Designing a minibinder against a thioesterase domain-containing protein

The target is a thioesterase domain-containing protein.

Target sequence: MTNPIPSPKTTRHLQDMEKMLRGELPPPPIARLLGLLLTSVEPSRVVMELDASARHANPMGTLHGGVICDLADLAMGAAMSTTLEDEESFTTLDLTTKFLKPIWNARLRATGRVVKRTRTLGLIECEVEDDKGSLVAKVFSSCMVLRGDEARGR

Starting binder sequence: SEVERLEAEAGDLERQMADVKRQIRETDDGDEEVIAMLIAQLFGLFHPEERTMDELKEAEARAAAEAGQ

Backbone model:
Amino acid sequence: MTNPIPSPKTTRHLQDMEKMLRGELPPPPIARLLGLLLTSVEPSRVVMELDASARHANPMGTLHGGVICDLADLAMGAAMSTTLEDEESFTTLDLTTKFLKPIWNARLRATGRVVKRTRTLGLIECEVEDDKGSLVAKVFSSCMVLRGDEARGR
Amino acid sequence: SEVERLEAEAGDLERQMADVKRQIRETDDGDEEVIAMLIAQLFGLFHPEERTMDELKEAEARAAAEAGQ
Repeated sequence: MTNPIPSPKTTRHLQDMEKMLRGELPPPPIARLLGLLLTSVEPSRVVMELDASARHANPMGTLHGGVICDLADLAMGAAMSTTLEDEESFTTLDLTTKFLKPIWNARLRATGRVVKRTRTLGLIECEVEDDKGSLVAKVFSSCMVLRGDEARGR
Repeated sequence: SEVERLEAEAGDLERQMADVKRQIRETDDGDEEVIAMLIAQLFGLFHPEERTMDELKEAEARAAAEAGQ
């Protein structure tokens, strides 16, 4: 008999991300170490950026693929987090990347976007672009939503 | 040509992936087994048979080298 009424929800997950955008909460240590910056938070859509330089290079001098994966994973995880209730968490099941273009120095933008969220599953995608809008990598991730005892300590 | 064949196959894969994503979005949230199957299908398309993708990458690299890029 209850008709659901859409309403804006504020969760701890969203509040924490908004604080990070405003500089009121530090970013995760790995984001600080690598210089990964949260630049936009919307429901199901988060943008992170990186100024890629020689300090992120692999032995060939191009941007290390692991850094691209970290950037995308954080953007996708943050996007997934915008869908969580306070008592929910998630665990990543898969992360898969196609590297499409080598990068030496560039401002990169990773847009994480939740494609689908069900009670137990999440499908998230991320496109990583350089400052000219060229696609550098495409990433998919799937995850499982955790609740109750499975979510404790997450 | 081989490049044209491989480009047609890549375009077909992109269309299939877009269709599977559409199906995932349109499937009722309660049908989690169907959604899980579609996610597996999407990931299979994202990683097509290694031979076909490797062939396309090689053909694209060869074409770019010939164009002087």

All structures and binding outcomes described here are computed, not measured.

The first variant modifies the binder through R25Q, H47E and E50K, and its predicted affinity rises. Gln25, in the first helix, keeps the arginine's contact with target Val115 and its backbone hydrogen bond to target Lys116. In the second helix, neither Glu47 nor Lys50 engages the target steadily. Elsewhere, binder Lys21 gains contact with target Val115 and binder Glu49 with target Lys98, while binder Phe46 loses target Lys98 and Lys138. These shifts do not clearly explain the gain. The variant becomes the running best.

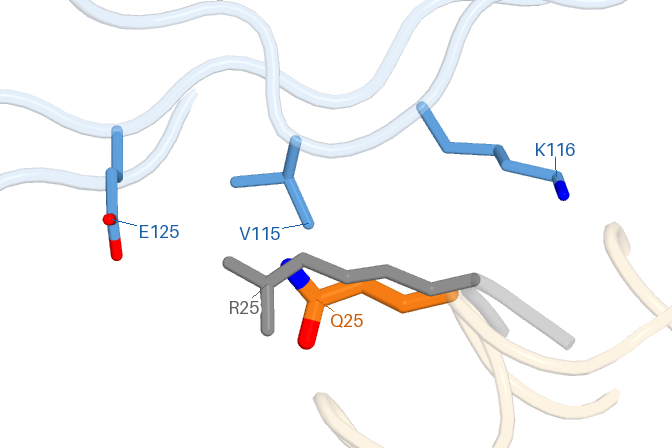
R25Q beside target Val115, Lys116 and Glu125, with the old side chain gray, the new one orange and target residues blue. Only one of the repeated predictions is pictured each time, with dashes for its possible hydrogen bonds; a bond that most other predictions lack is treated as absent in the text.

Placed in the running best, M17I, E32K and L42I seem highly unfavorable to predicted binding. The variant cannot be positioned reliably on the target and is dropped. Binder Glu32 had hydrogen-bonded to Thr118 and Thr120 in a target loop, including the backbone of Thr120, and lysine cannot accept hydrogen bonds as a carboxylate does. That is a plausible cause, although binder Leu42 had also rested against target Leu123 and Phe140. Met17 had no lasting contact.

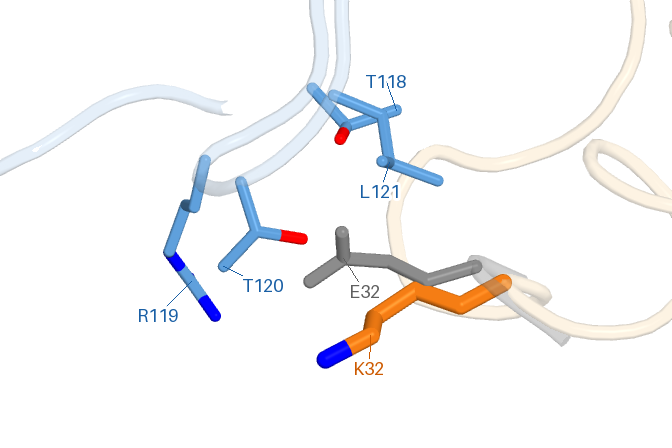
E32K beside target Thr118, Arg119, Thr120 and Leu121.

With K21Q, D29E and E49L, predicted affinity goes down. Each replacement removes a salt bridge. Binder Gln21 retains a hydrogen bond to target Glu125, binder Glu29 touches target Thr118 instead of pairing with Lys116, and binder Leu49 lies against target Lys98 without complementing its charge. Lost charge pairing probably matters, though the share of each pair is unknown. The running best stands.

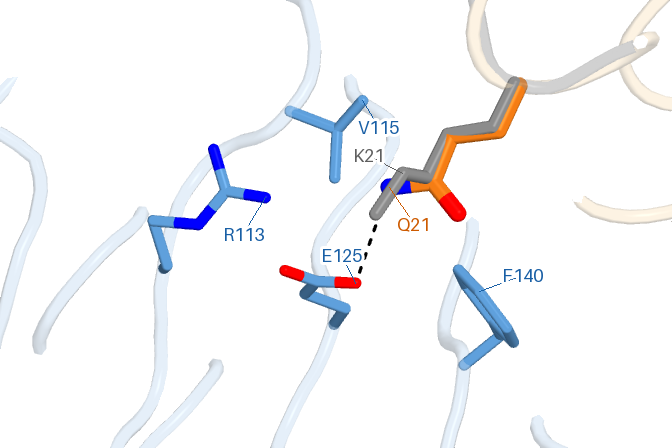
K21Q beside target Arg113, Val115, Glu125 and Phe140.

Computationally, the binder carrying E49I alone binds comparably to the running best. Isoleucine gives up the salt bridge to target Lys98 but still leans on that residue, and binder Glu32 adds a hydrogen bond to the backbone of target Arg119. This salt bridge appears dispensable, which points toward binder positions 21 and 29 as the source of the previous loss. The replacement is not kept.

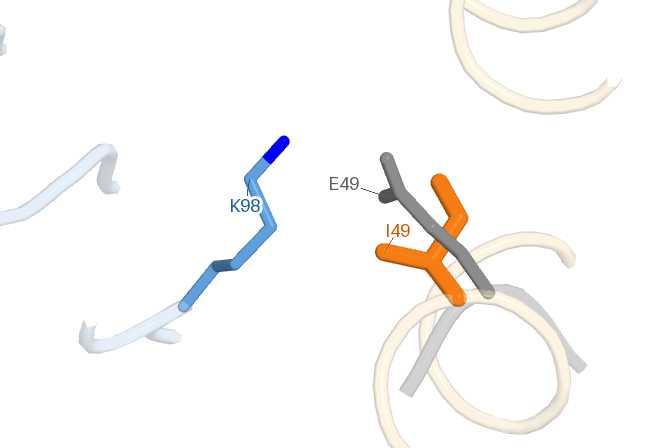
E49I beside target Lys98.

The modelled interaction of the I24K, D28A and E49D variant loses much strength against the running best. No dependable bound structure emerges, and the variant is discarded. Binder Ile24 had nestled against target Lys116 and Leu123, so a lysine here would bring positive charge next to both a like charge and a hydrocarbon side chain. That may be the main cost, but the variant also shortens the binder's acidic partner for target Lys98 and removes Asp28, which had grazed target Lys116.

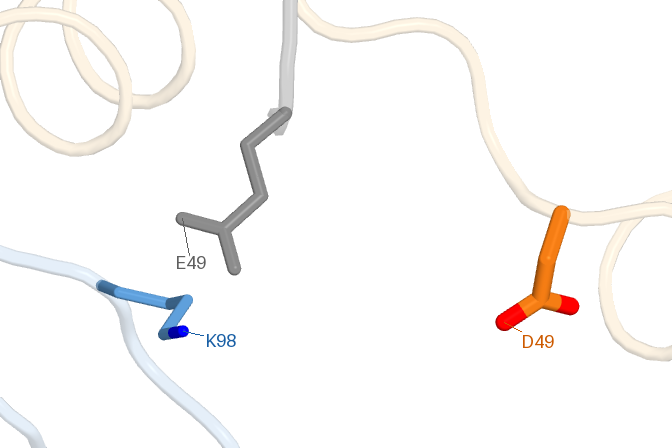
E49D beside target Lys98, with the variant superimposed on the earlier design's pose.

When the binder is modified through E49W alone, its predicted affinity rises. Glutamate had reached only target Lys98, whereas tryptophan spreads across Lys98, Leu100 and Lys138. Its broad ring probably suits a surface made of leucine and the hydrocarbon stems of lysines, which the smaller isoleucine did not span. Binder Phe46 also regains target Lys138, and binder Lys50 now hydrogen-bonds to target Thr96 and touches Lys98, although binder Ile35 slips from target Thr118. This variant becomes the running best.

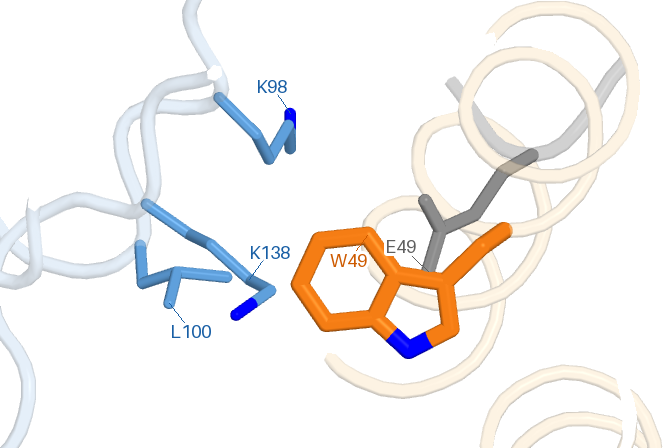
E49W beside target Lys98, Leu100 and Lys138.

It seems that L42Q, placed in the running best, is unfavorable to predicted binding. Binder Leu42 had covered target Leu123 and Phe140, but glutamine holds only Phe140. Binder Phe43 also loses target Leu123, and binder Met53 loses target Leu100, despite some new contacts elsewhere. A polar amide is probably a poor match for this hydrophobic patch on the target's strands, and leucine stays.

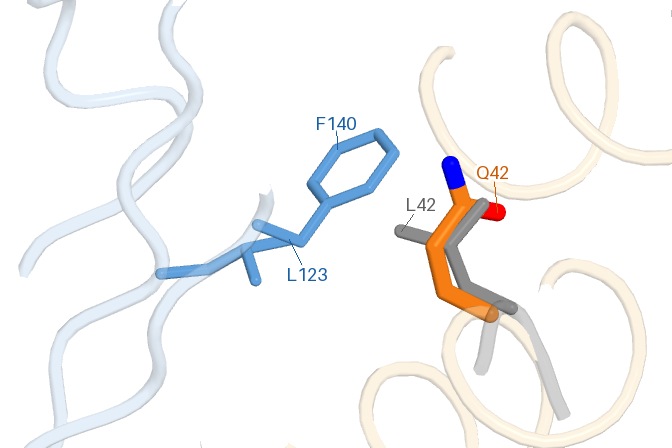
L42Q beside target Leu123 and Phe140.

With E7Q, I35V and A67S, predicted affinity is about level. Binder Val35 settles against target Lys116 and Thr118, which isoleucine had only brushed, while binder positions 7 and 67 have no regular partner before or after. The closer fit brings no evident benefit, and the running best is unchanged.

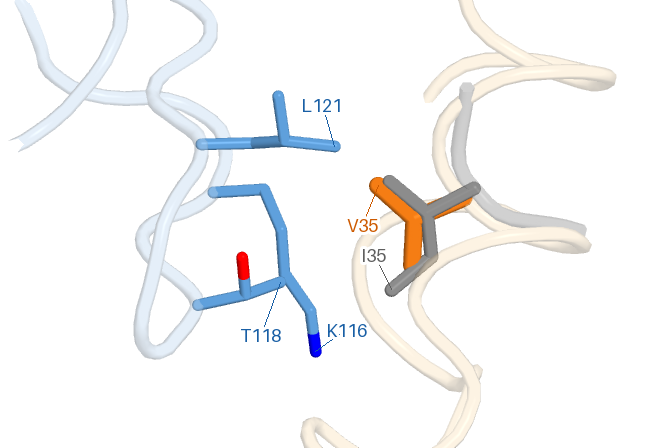
I35V beside target Lys116, Thr118 and Leu121.

Computationally, the binder carrying A36F, I39N and K50I binds far less favorably than the running best. Its placement is uncertain, so only the old contacts offer clues. Asn39 puts a polar group where isoleucine had met target Leu123, Ile50 cannot reproduce lysine's hydrogen bond to target Thr96, and Phe36 adds bulk where alanine had skimmed target Leu121. Any of these could contribute, and none is kept.

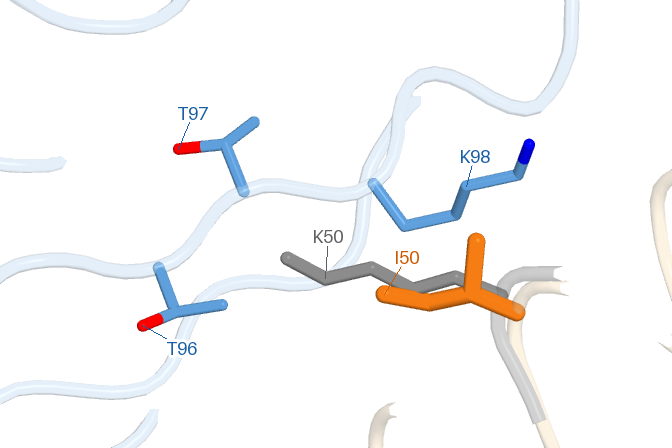
K50I beside target Thr96, Thr97 and Lys98.

The interaction made by the E33R variant is predicted to keep roughly the strength of the running best. Neither side chain at binder position 33 makes a lasting contact, which probably explains why reversing the charge is tolerated. Binder Ile35 gains contact with target Lys116 and Thr118 to no apparent effect. The running best stays as it is.

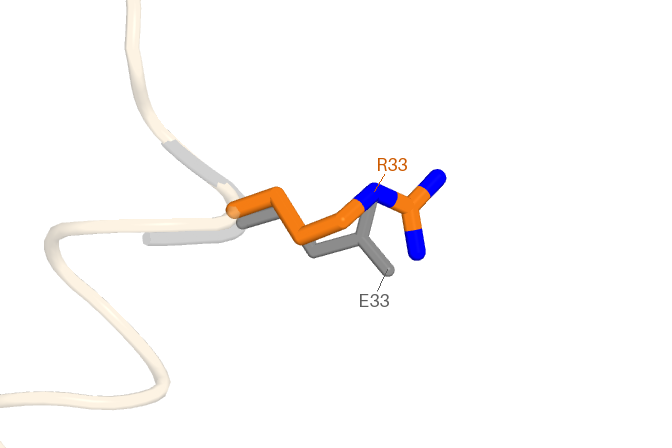
E33R, with no target residue near enough to be drawn.

Modified through F46V, W49K and K50N, the binder falls in predicted affinity. Binder Phe46 had spanned target Thr96, Lys98, Lys138 and Phe140, but valine reaches only Thr96. Lys49 holds none of the tryptophan's contacts, perhaps because the target's own lysines repel it, and Asn50 touches target Lys98 without the hydrogen bond to Thr96. Reduced aromatic coverage is a likely explanation, and the variant is set aside.

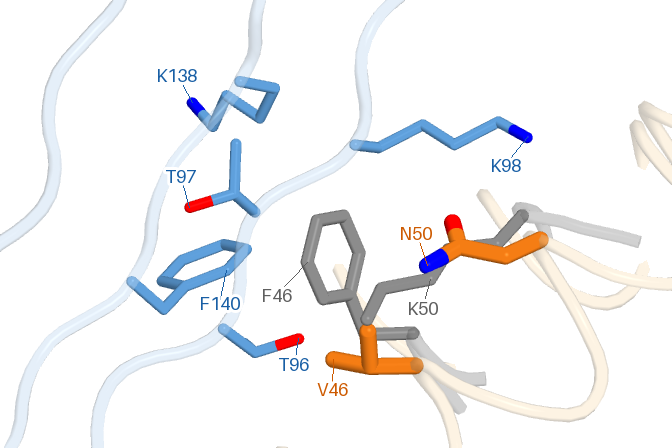
F46V and K50N beside target Thr96, Thr97, Lys98, Lys138 and Phe140.

Placed together in the running best, E33R, I35V, P48V and A67S seem favorable to predicted binding. Of the new side chains, only Val35 engages the target, at Lys116 and Thr118, while binder Glu47 gains a hydrogen bond to target Thr96. All but P48V have already appeared in variants that changed little. Proline lacks the backbone hydrogen that a helix uses for bonding, so removing it may let the second helix sit better, but no variant isolates this effect. All four replacements pass into the new running best.

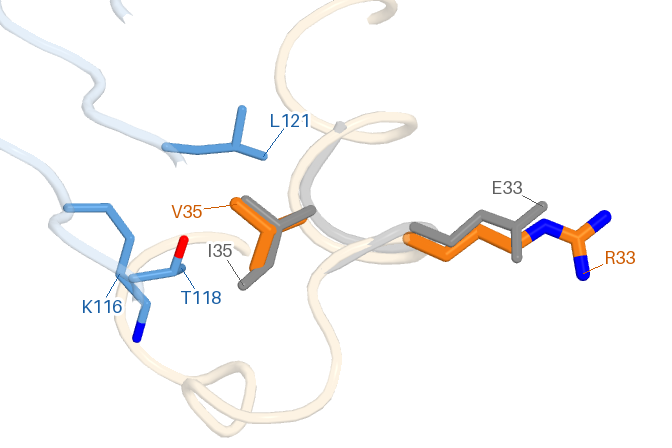
I35V and E33R, shown with target Lys116, Thr118 and Leu121.

With F46D alone, predicted affinity drops sharply. Aspartate forms a hydrogen bond to target Thr96 and a salt bridge to Lys98, but gives up the ring's broad contact with target Thr96, Lys98, Lys138 and Phe140. Binder Trp49 also loses target Lys138, and binder Glu47 its bond to target Thr96. Despite the nearby lysines, this site appears to need nonpolar surface more than an opposite charge, which is costly to strip of water. Phe46 is retained.

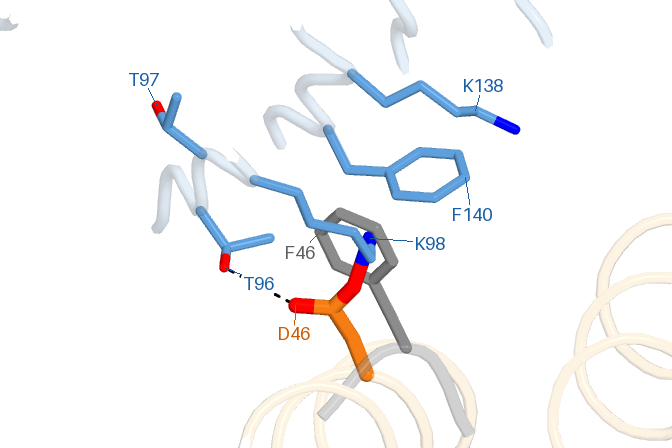
F46D beside target Thr96, Thr97, Lys98, Lys138 and Phe140.

Computationally, the binder carrying K21Y, D29E, F43I and E47S binds less favorably than the running best. Tyr21 hydrogen-bonds to target Arg113 and Glu125 but forfeits the salt bridge to the latter, and Glu29 again leaves target Lys116 for Thr118. Binder Phe43 had covered target Asp94, Leu123, Phe140 and Ser142, whereas isoleucine hardly reaches the surface. Ser47 loses the hydrogen bond to target Thr96. The losses apparently outweigh the new contacts, and the variant is not kept.

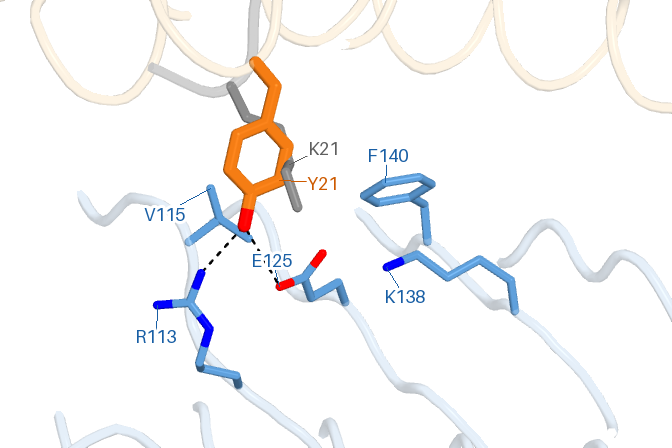
K21Y beside target Arg113, Val115, Glu125, Lys138 and Phe140.

The modelled interaction of the E32D, F46Y and D54R variant is far weaker than that of the running best. The shorter Asp32 still hydrogen-bonds to target Thr118 and Thr120 but misses the backbone of Thr120. Tyr46 exchanges close packing against target Lys98 and Lys138 for hydrogen bonds to their backbone, and binder Trp49 loses Lys138. Arg54 removes a salt bridge to target Lys98 and puts a like charge near it. The damage cannot be assigned to one replacement, and all are discarded.

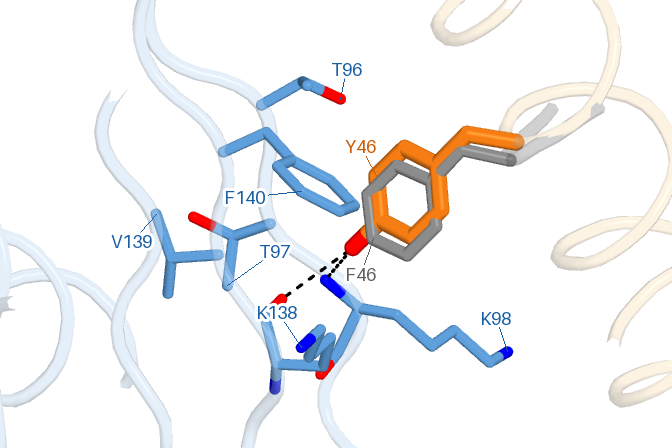
F46Y beside target Thr96, Thr97, Lys98, Lys138, Val139 and Phe140.

When the binder is modified through V35I, its predicted affinity holds steady. The restored isoleucine makes only glancing contact with target Lys116 and Thr118, where valine sits more closely. Either branched side chain seems adequate, suggesting that I35V contributed little to the earlier joint gain. The running best keeps Val35.

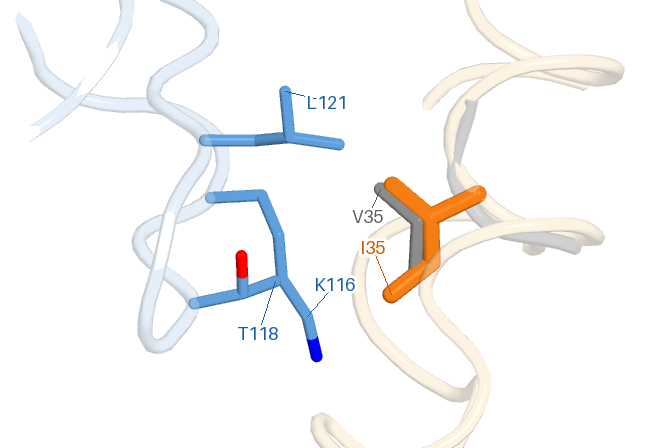
V35I beside target Lys116, Thr118 and Leu121.

It seems that D19S, W49E, K50A and E60K are together unfavorable to predicted binding. Glu49 restores a salt bridge to target Lys98 but abandons Leu100 and Lys138, and Ala50 loses hold of target Thr96 and Lys98. Target Lys98 also gains binder Glu14 as a partner while losing binder Asp54. Binder positions 19 and 60 stay out of steady contact. The result agrees with the earlier preference for tryptophan at position 49, though K50A may share the cost. The running best stands.

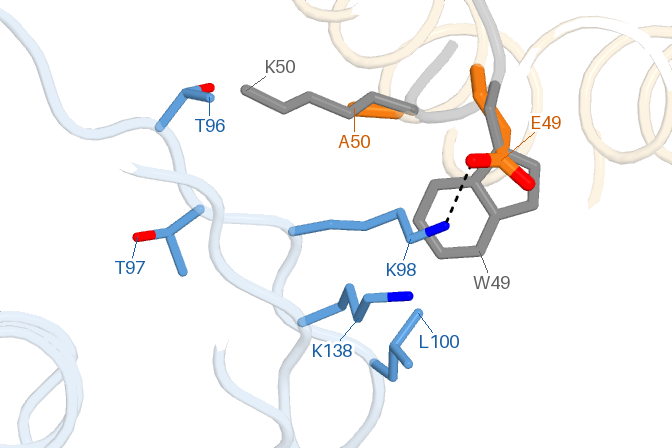
W49E and K50A beside target Thr96, Thr97, Lys98, Leu100 and Lys138.

With E7Q, D19S, E55R and E66A, predicted affinity is essentially flat. None of these binder positions engages the target consistently in either form. Removing several negative charges outside the interface thus appears to matter little, and the replacements are not carried forward.

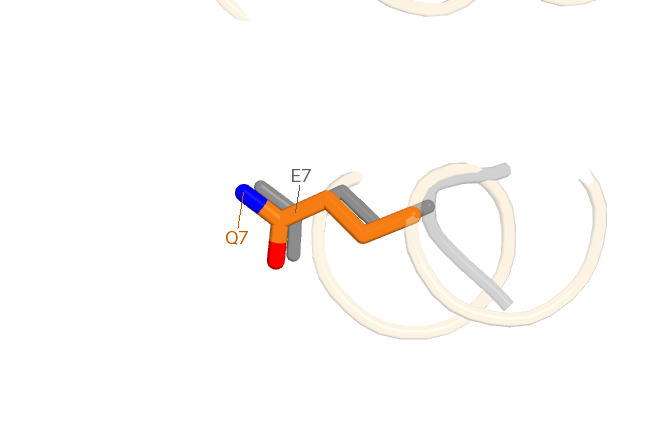
E7Q, with no target residue near enough to be drawn.

Computationally, the binder carrying D29H, E32S, V35W and F46W binds far less favorably than the running best. No trustworthy arrangement of the complex is found. The variant removes the carboxylates that had engaged target Lys116, Thr118 and Thr120. It also introduces bulky tryptophans where valine had fitted against target Lys116 and Thr118, and where phenylalanine had lain across the target's strands. Lost polar contacts and crowding may both contribute, and the variant is dropped.

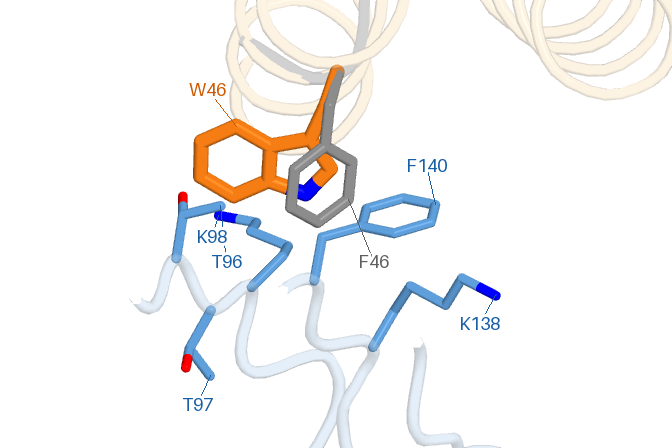
F46W beside target Thr96, Thr97, Lys98, Lys138 and Phe140, with the variant superimposed on the earlier design's pose.

The best design overall is the twelfth variant, which carries R25Q, E33R, I35V, H47E, P48V, E49W, E50K and A67S. It is predicted to bind far better than the starting design, and its interface is modelled with confidence.

Final binder sequence: SEVERLEAEAGDLERQMADVKRQIQETDDGDERVVAMLIAQLFGLFEVWKRTMDELKEAEARAAAESGQ

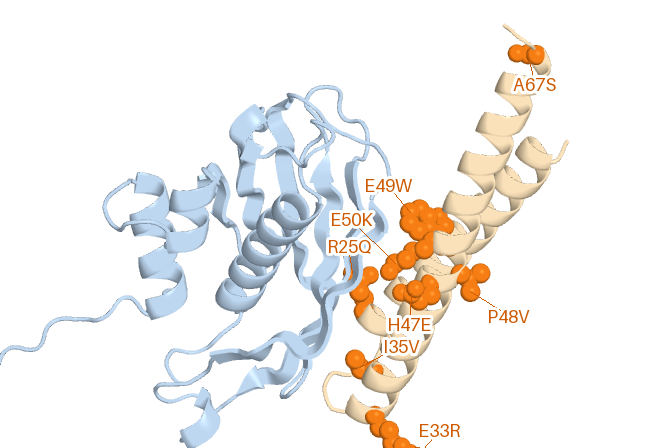
The whole final complex, with the target pale blue, the binder pale orange and side chains that differ from the start as orange spheres.

The predictions favor a binder whose second helix lays hydrophobic side chains across the target's strands. Binder Ile39, Leu42 and Phe43 gather around target Leu123 and Phe140, joined by Ile24 from the first helix. Binder Phe46 covers target Thr96, Lys98, Lys138 and Phe140, and binder Trp49 extends that cover to target Leu100. Single replacements give the clearest support for leucine at position 42, phenylalanine at 46 and tryptophan at 49.

Around this core, the predictions favor keeping well-placed polar partners: binder Lys21 for target Glu125, binder Asp29 for target Lys116, binder Glu32 for target Thr118 and Thr120, binder Glu47 and Lys50 for target Thr96, and binder Asp54 for target Lys98. These preferences are less certain because they rest on combined replacements. Binder position 35 accepts valine or isoleucine, noncontacting positions such as 7, 19, 33, 55 and 66 tolerate changes of charge, and position 48 may be better without proline. The changes to avoid are those that make the hydrophobic core smaller or more polar, and especially those that trade an aromatic ring for a salt bridge to target Lys98.